# Designing a nanobody against an anti-sigma factor antagonist

The target was an anti-sigma factor antagonist: MTIPAAAPQLTLEIEHQGTTTIVKCHGKLVSGVTDVLYLGVKEHIAGSKRIILDLTDLAYMDSMGLGTLMRLYVSCRASGCTLELIHIGKRIRELLELTNIWSVFATVGEHGIKF

The starting nanobody, numbered sequentially like the target, was: QVQLQESGGGLVQAGGSLRLSCAASGSISSISAAGWYRQAPGKEREFVAGISRRGYTYYADSVKGRFTISRDNAKNTVYLQMNSLKPEDTAVYYCAVRASKTIVVGAYPERLFNYWGQGTQVTVSS

Predicted structure:
Amino acid sequence: MTIPAAAPQLTLEIEHQGTTTIVKCHGKLVSGVTDVLYLGVKEHIAGSKRIILDLTDLAYMDSMGLGTLMRLYVSCRASGCTLELIHIGKRIRELLELTNIWSVFATVGEHGIKF
Amino acid sequence: QVQLQESGGGLVQAGGSLRLSCAASGSISSISAAGWYRQAPGKEREFVAGISRRGYTYYADSVKGRFTISRDNAKNTVYLQMNSLKPEDTAVYYCAVRASKTIVVGAYPERLFNYWGQGTQVTVSS
């Protein structure tokens, strides 16, 4: 397995603070690495009342990444867990605004969303 | 502050083996991820191997099957067992760690690591 190559790369750093799980996302959320995010976060849903995706270091996201966020939203809601996005960069915010996905997250994650 | 000290480098003939050690000292509560990188003269530093807190291991294609990374959490020490060494493995080998209580999932870019060792020379002669 080649980690540092030219292929799309995503790294998650996951930290628990009580029943809140903070997930710092680094790199790009694109086709080829969406399972890193989905499976990496899904594991922590049952133990959390609140999951915060910190997008400070997320440089880019495509439509497959958006779909993955929706999968996580649905999974979190089914478990009584809130999903919040924080530190959304301008490019990613614009992508979210082009779809109904923006309105979903703005409603659910009103705390911690900064524009 | 955390300090990393590599040891175990040296001169070895092709086909031989070396075991590198990386001991972490200072104010370190845990290592969430560790890795080994190497840099040959005139080349960019490249990833060699990584190990997560849970013990999942990752290898560059060029060393897969020959190198084994491991860790001893009680000693805060990371190891790299290098077998079937080739002249192209000649480089300065650097240990790197992410000192945190986080769980790391996915890729191991250099910027993930907040502490780096000074490096140990490995020279493989033909």
């Amino acid at each position: 397995m080649t980690i540092p190559a030219a292929a799309p790369q995503l790294t998650l750093e996951i930290e628990h603070q009580g029943t809140t799980t903070i997930v710092k996302c680094h790199g790009k959320l694109v086709s080829g690495v969406t399972d890193v995010l989905y499976l990496g976060v899904k594991e922590h849903i049952a133990g959390s009342k609140r999951i915060i995706l910190d997008l400070t270091d997320l440089a880019y996201m495509d439509s497959m990444g958006l779909g993955t966020l929706m999968r996580l939203y649905v999974s979190c809601r089914a478990s009584g867990c809130t999903l919040e996005l924080i530190h959304i960069g301008k490019r990613i915010r614009e992508l979210l605004e082009l779809t109904n996905i923006w309105s979903v997250f703005a409603t659910v994650g009103e705390h911690g969303i900064k524009f | 502050q955390v300090q990393l000290q590599e040891s175990g480098g040296g001169l070895v003939q092709a086909g031989g083996s070396l075991r590198l050690s990386c001991a972490a000292s200072g104010s370190i509560s845990s290592i969430s991820a560790a890795g080994w990188y190497r840099q040959a003269p005139g080349k960019e530093r490249e990833f060699v191997a990584g190990i997560s807190r849970r013990g999942y291991t990752y290898y560059a294609d060029s060393v897969k099957g020959r190198f084994t990374i491991s860790r001893d959490n009680a000693k805060n020490t990371v190891y790299l067992q290098m077998n079937s060494l080739k002249p192209e493995d000649t480089a300065v080998y650097y240990c790197a760690v992410r000192a945190s209580k986080t769980i790391v999932v996915g890729a191991y870019p250099e910027r993930l690591f907040n502490y780096w060792g000074q490096g140990t020379q490995v020279t493989v002669s033909s």

Every structure and outcome here came from a model's prediction, and none from an experiment.

## CDR3 at the target's Thr11 and Glu13

The first variant, Pro109→Leu in the nanobody's CDR3, was a poorer predicted binder than the starting design. Proline had only grazed the target's Thr11, whereas leucine rested against the target's His26. The new contact did not explain the decline, but proline restricts the backbone and may have helped hold the loop in shape.

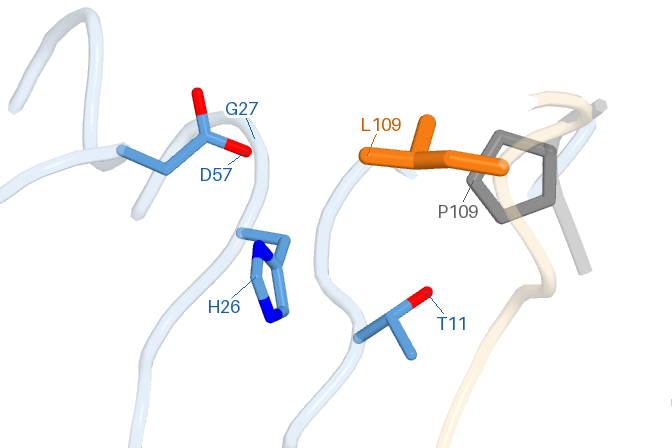
Pro109→Leu near the target's Thr11, His26 and Asp57, with the old side chain in gray, the new one in orange and target residues in blue. Dashes in these pictures mark polar contacts in a single prediction; some don't hold up in repeat predictions, and the text doesn't count them.

With Arg98→Lys, also in CDR3, computed binding went up, and this became the best design so far. Both residues formed a salt bridge with the target's Glu13, an acidic side chain on a β-strand. Lysine's smaller charged tip may have fitted more comfortably, though the contacts alone did not distinguish the two.

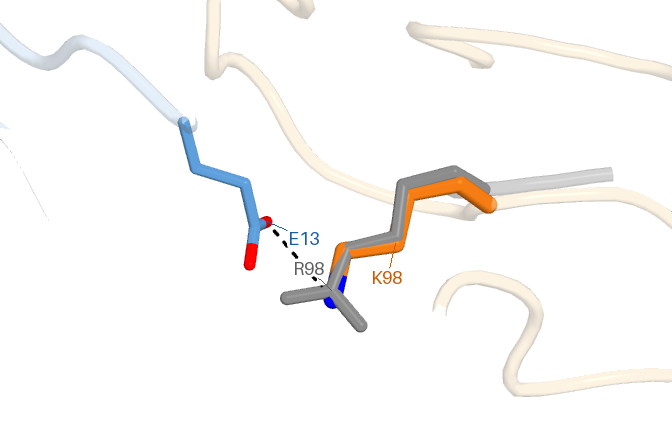
Arg98→Lys beside the target's Glu13.

Changing the same position again, Lys98→Thr, was predicted to be severely damaging. The model could no longer place the nanobody on the target with confidence. Threonine is short and uncharged, so it could not reproduce the salt bridge to Glu13, which was a plausible part of the cost. Lys98 stayed.

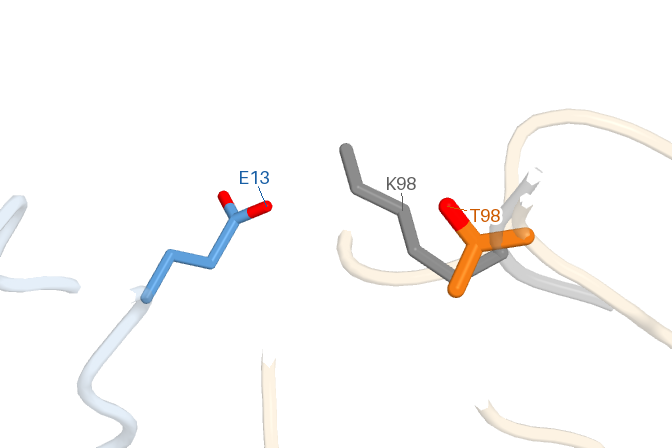
Lys98→Thr, laid onto the earlier design's pose, with the target's Glu13.

Computed binding fell sharply with Leu112→Phe. This CDR3 leucine had lain against the target's Glu13, and the variant had no reliable binding arrangement. Both side chains are hydrophobic, so the rigid, bulkier ring probably had the wrong shape for the space.

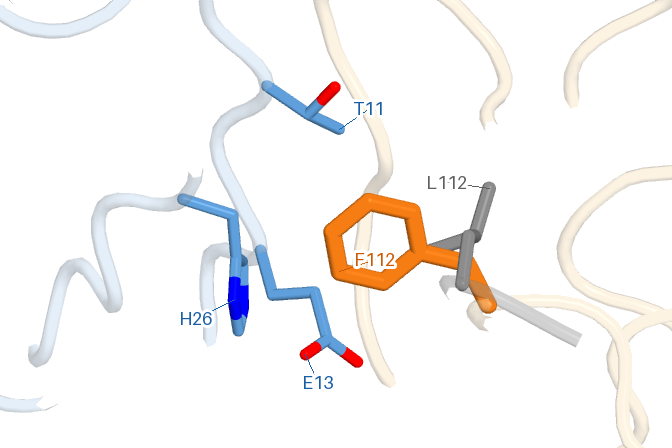
Leu112→Phe near the target's Thr11, Glu13 and His26.

## The CDR3 backbone along the target's strand

Ala107→Thr made a far poorer predicted binder. The nanobody's alanine had touched the target's Gln9, made a backbone-to-backbone hydrogen bond with Leu10 and used its backbone to hydrogen-bond with Thr11. With threonine, the placement of the nanobody became uncertain. A polar side chain that branches right beside the backbone may have disturbed this close approach.

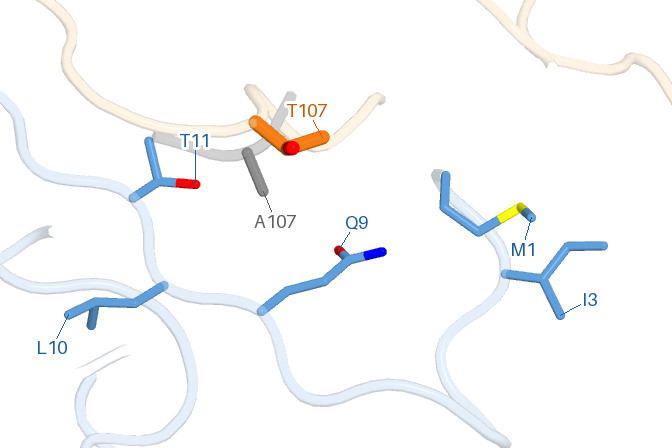
Ala107→Thr near the target's Gln9, Leu10 and Thr11.

The pair Val104→Glu/Gly106→Glu was expected to reduce affinity greatly, and gave no trustworthy complex. In the best design so far, Val104 had brushed the target's Thr11 and Leu12, and Gly106 its Leu10 and Val36. Negative charges would be poorly suited to such largely nonpolar neighbours, but the effects of the two edits could not be separated.

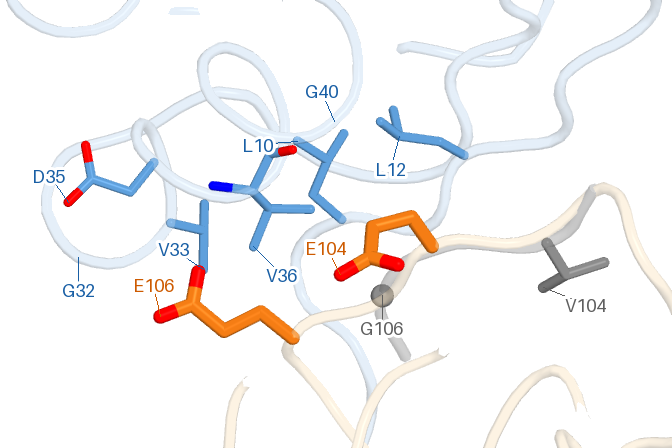
Val104→Glu/Gly106→Glu near the target's Leu10, Leu12, Asp35 and Val36.

With Val105→Thr/Gly106→Tyr, the modelled interaction got much weaker, and the binding geometry was unresolved. The nanobody's Val105 had paired its backbone with the target's Leu12, as neighbouring β-strands do, while also nestling against that leucine. Threonine put a hydroxyl into this hydrophobic contact, and tyrosine added a large ring where glycine had no side chain. Either could have been responsible.

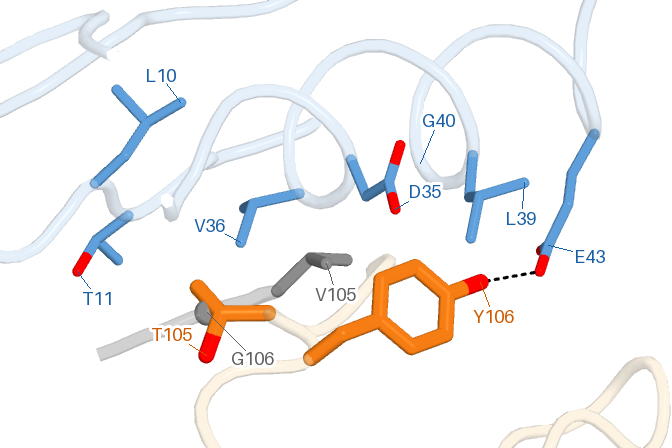
Val105→Thr/Gly106→Tyr near the target's Leu10, Val36, Leu39 and Glu43.

Tyr108→Asn was predicted to be highly damaging. The tyrosine had made only glancing contact with the target's Thr11, yet without it the model found no convincing fit. So light a contact could not account for the loss; perhaps the aromatic ring supported the CDR3 loop itself.

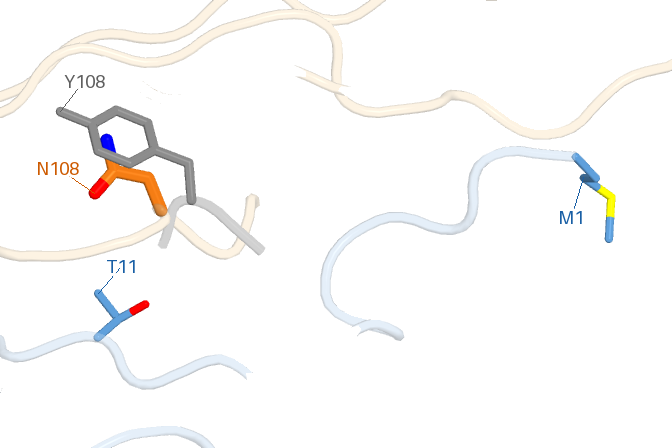
Tyr108→Asn near the target's Met1 and Thr11.

Computed binding went down with Val105→Ile. Isoleucine kept the backbone hydrogen bond to the target's Leu12 but lost valine's side-chain packing against it. One extra carbon appeared to be enough to spoil a close fit, even with the hydrophobic character preserved.

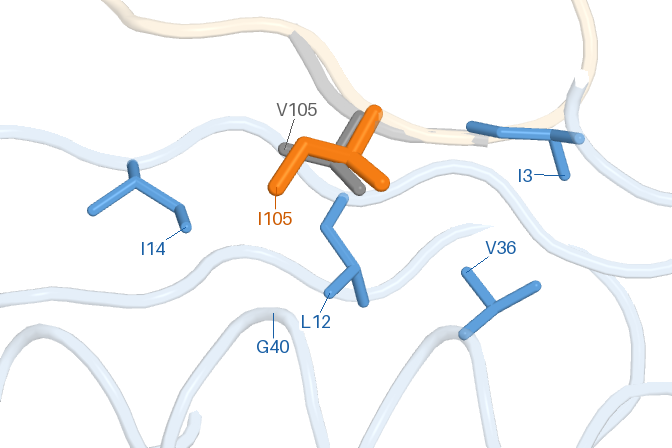
Val105→Ile near the target's Leu12, Ile14 and Val36.

Ala107→Leu was predicted to be advantageous and joined Lys98 in the best design so far. Leucine kept the backbone hydrogen bond to the target's Thr11 and leaned on Pro8, giving up alanine's contacts with Gln9 and Leu10. Since threonine had fared so badly here, shape or polarity seemed to matter more than size: leucine is nonpolar and branches farther from the backbone.

Other contacts shifted too. The nanobody's Tyr108 now lay against the target's Glu13 and hydrogen-bonded to it, while Leu112 moved from Glu13 to His26. Lys98 lost its salt bridge, so that bond was not indispensable in this arrangement. The gain may have come from the loop resettling as a whole.

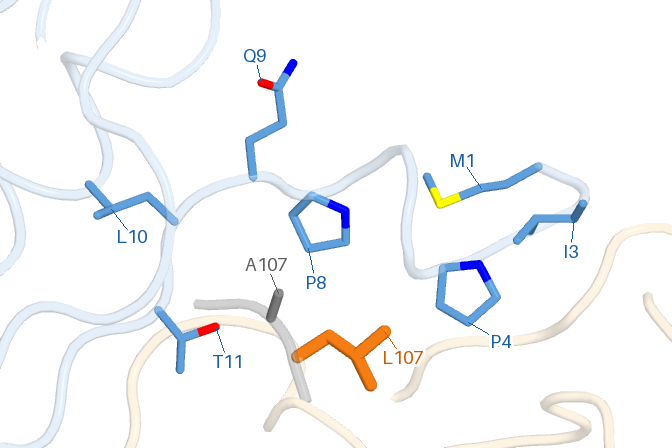
Ala107→Leu near the target's Pro8, Gln9, Leu10 and Thr11.

## The flanks of CDR3 and neighbouring CDR2

Ile103→Lys/Leu112→Ile produced a much poorer predicted binder that could not be docked reliably. The nanobody's Ile103 had paired its backbone with the target's Ile14, and Leu112 had sat against His26. Lysine brought a charge to the strand pairing and isoleucine reshaped a hydrophobic contact, but this variant alone could not show which mattered.

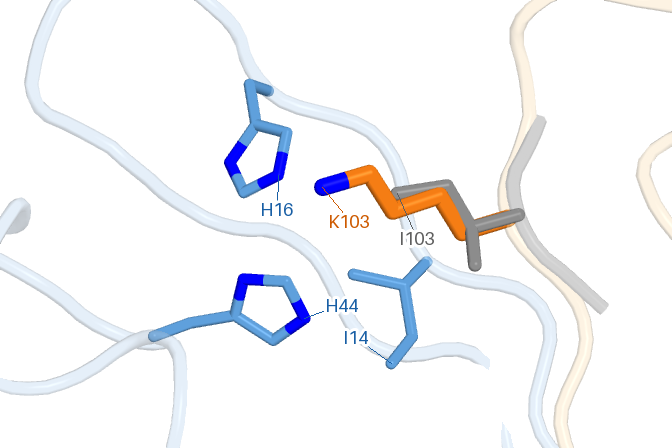
Ile103→Lys near the target's Ile14, His16 and His44.

On its own, Leu112→Ile was also expected to reduce affinity steeply, again leaving no dependable complex. This edit was therefore sufficient for a large predicted loss, and the effect of Lys103 remained unknown. Isoleucine has the same atoms as leucine but branches earlier. Together with the phenylalanine result, that suggested a need for leucine's particular shape at the position now facing the target's His26.

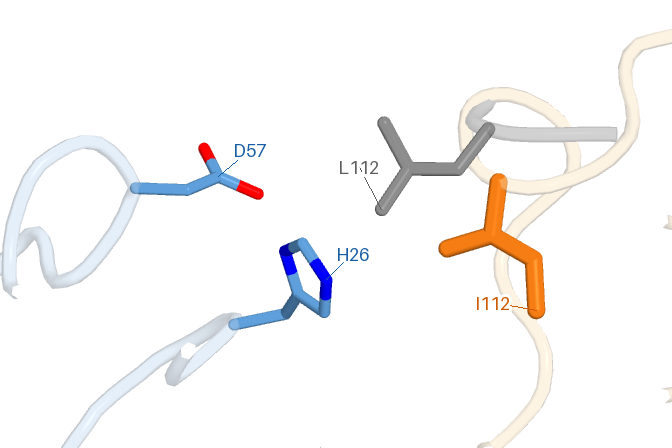
Leu112→Ile, laid onto the earlier design's pose, with the target's His26 and Asp57.

The modelled interaction got stronger with Gly55→Asp/Thr102→Ser, and both edits were carried forward. Position 55, in CDR2, made no persistent contact with the target as either residue. In CDR3, Thr102 had by then been hydrogen-bonded to the target's Glu13, whereas serine rested against Glu15.

Elsewhere, the nanobody's Lys98 regained its salt bridge with Glu13, and its Arg53 formed one with Glu43 on a target helix. Serine may have freed Glu13 for the lysine, or aspartate may have helped orient the nearby CDR2 arginines. Neither edit was tested alone, so the credit belonged to the pair.

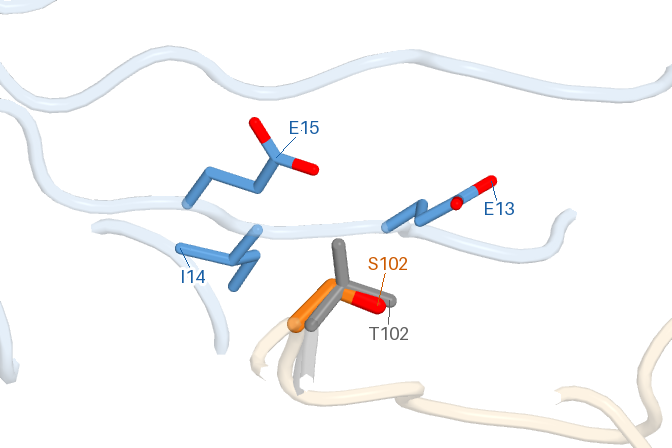
Thr102→Ser beside the target's Glu13, Ile14 and Glu15.

Ile103→Lys/Leu112→Ile was then applied to this updated design, and computed binding dropped heavily. The binding arrangement, which had included Ile103's backbone bond to the target's Ile14 and Leu112's contact with His26, again became uncertain. The added salt bridges evidently offered no protection.

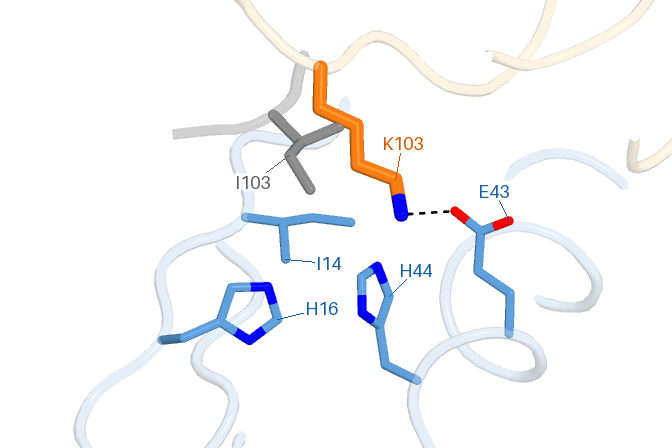
Ile103→Lys near the target's Ile14, His16, Glu43 and His44.

Val104→Ser/Arg111→Tyr was predicted to be very damaging, with no credible placement on the target. In CDR3, Val104 had lightly touched the target's Thr11 and Leu12, while Arg111 had formed a salt bridge with Asp57 in a target loop. Tyrosine could not supply that positive charge, and serine favors a strand conformation less than valine does. Either change, or both, could have caused the loss.

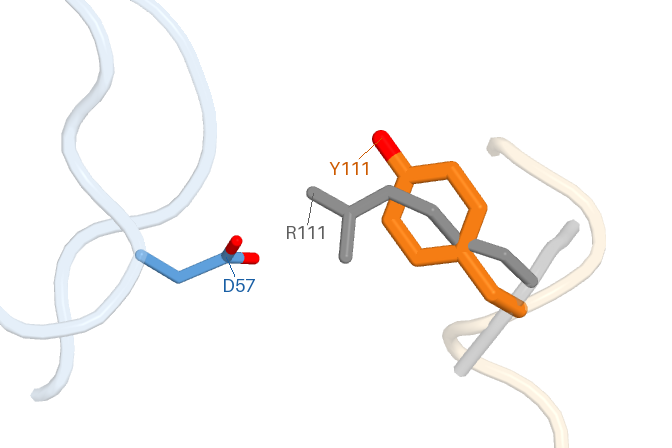
Arg111→Tyr, laid onto the earlier design's pose, with the target's Asp57.

## The whole interface

The best design overall carried Gly55→Asp/Arg98→Lys/Thr102→Ser/Ala107→Leu. It was a far better predicted binder than the starting nanobody, and its interface was modelled with confidence.

Its sequence was: QVQLQESGGGLVQAGGSLRLSCAASGSISSISAAGWYRQAPGKEREFVAGISRRDYTYYADSVKGRFTISRDNAKNTVYLQMNSLKPEDTAVYYCAVKASKSIVVGLYPERLFNYWGQGTQVTVSS

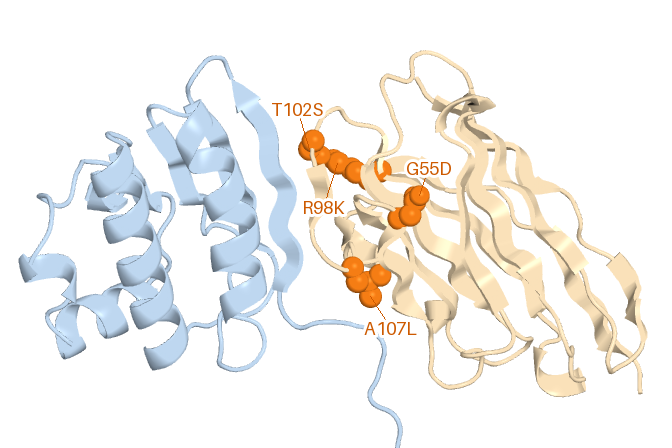
The final complex, with the target in pale blue, the nanobody in pale orange and the side chains that differ from the start as orange spheres.

The predictions favored a CDR3 that ran along the target's strand, with backbone hydrogen bonds from Ile103 to Ile14, Val105 to Leu12 and Leu107 to Thr11. Around this core, they favored positive side chains facing the target's acids: Lys98 at Glu13, Arg111 at Asp57, and Arg53 and Arg54 at Glu43. Of these, only position 98 was varied alone, and lysine did best.

They also favored closely fitted side chains in the nanobody: valine at 105 against the target's Leu12, leucine at 107, tyrosine at 108 against Glu13, proline at 109 against Thr11 and leucine at 112 against His26. Ser102 and Asp55 were supported only as a pair.

The edits to avoid, by these predictions, were threonine at 98 or 107, asparagine at 108, leucine at 109, and even conservative-looking swaps at 105 and 112. Every variant that altered Ile103, Val104, Gly106 or Arg111 also fared badly, although each carried a second edit that could have been to blame.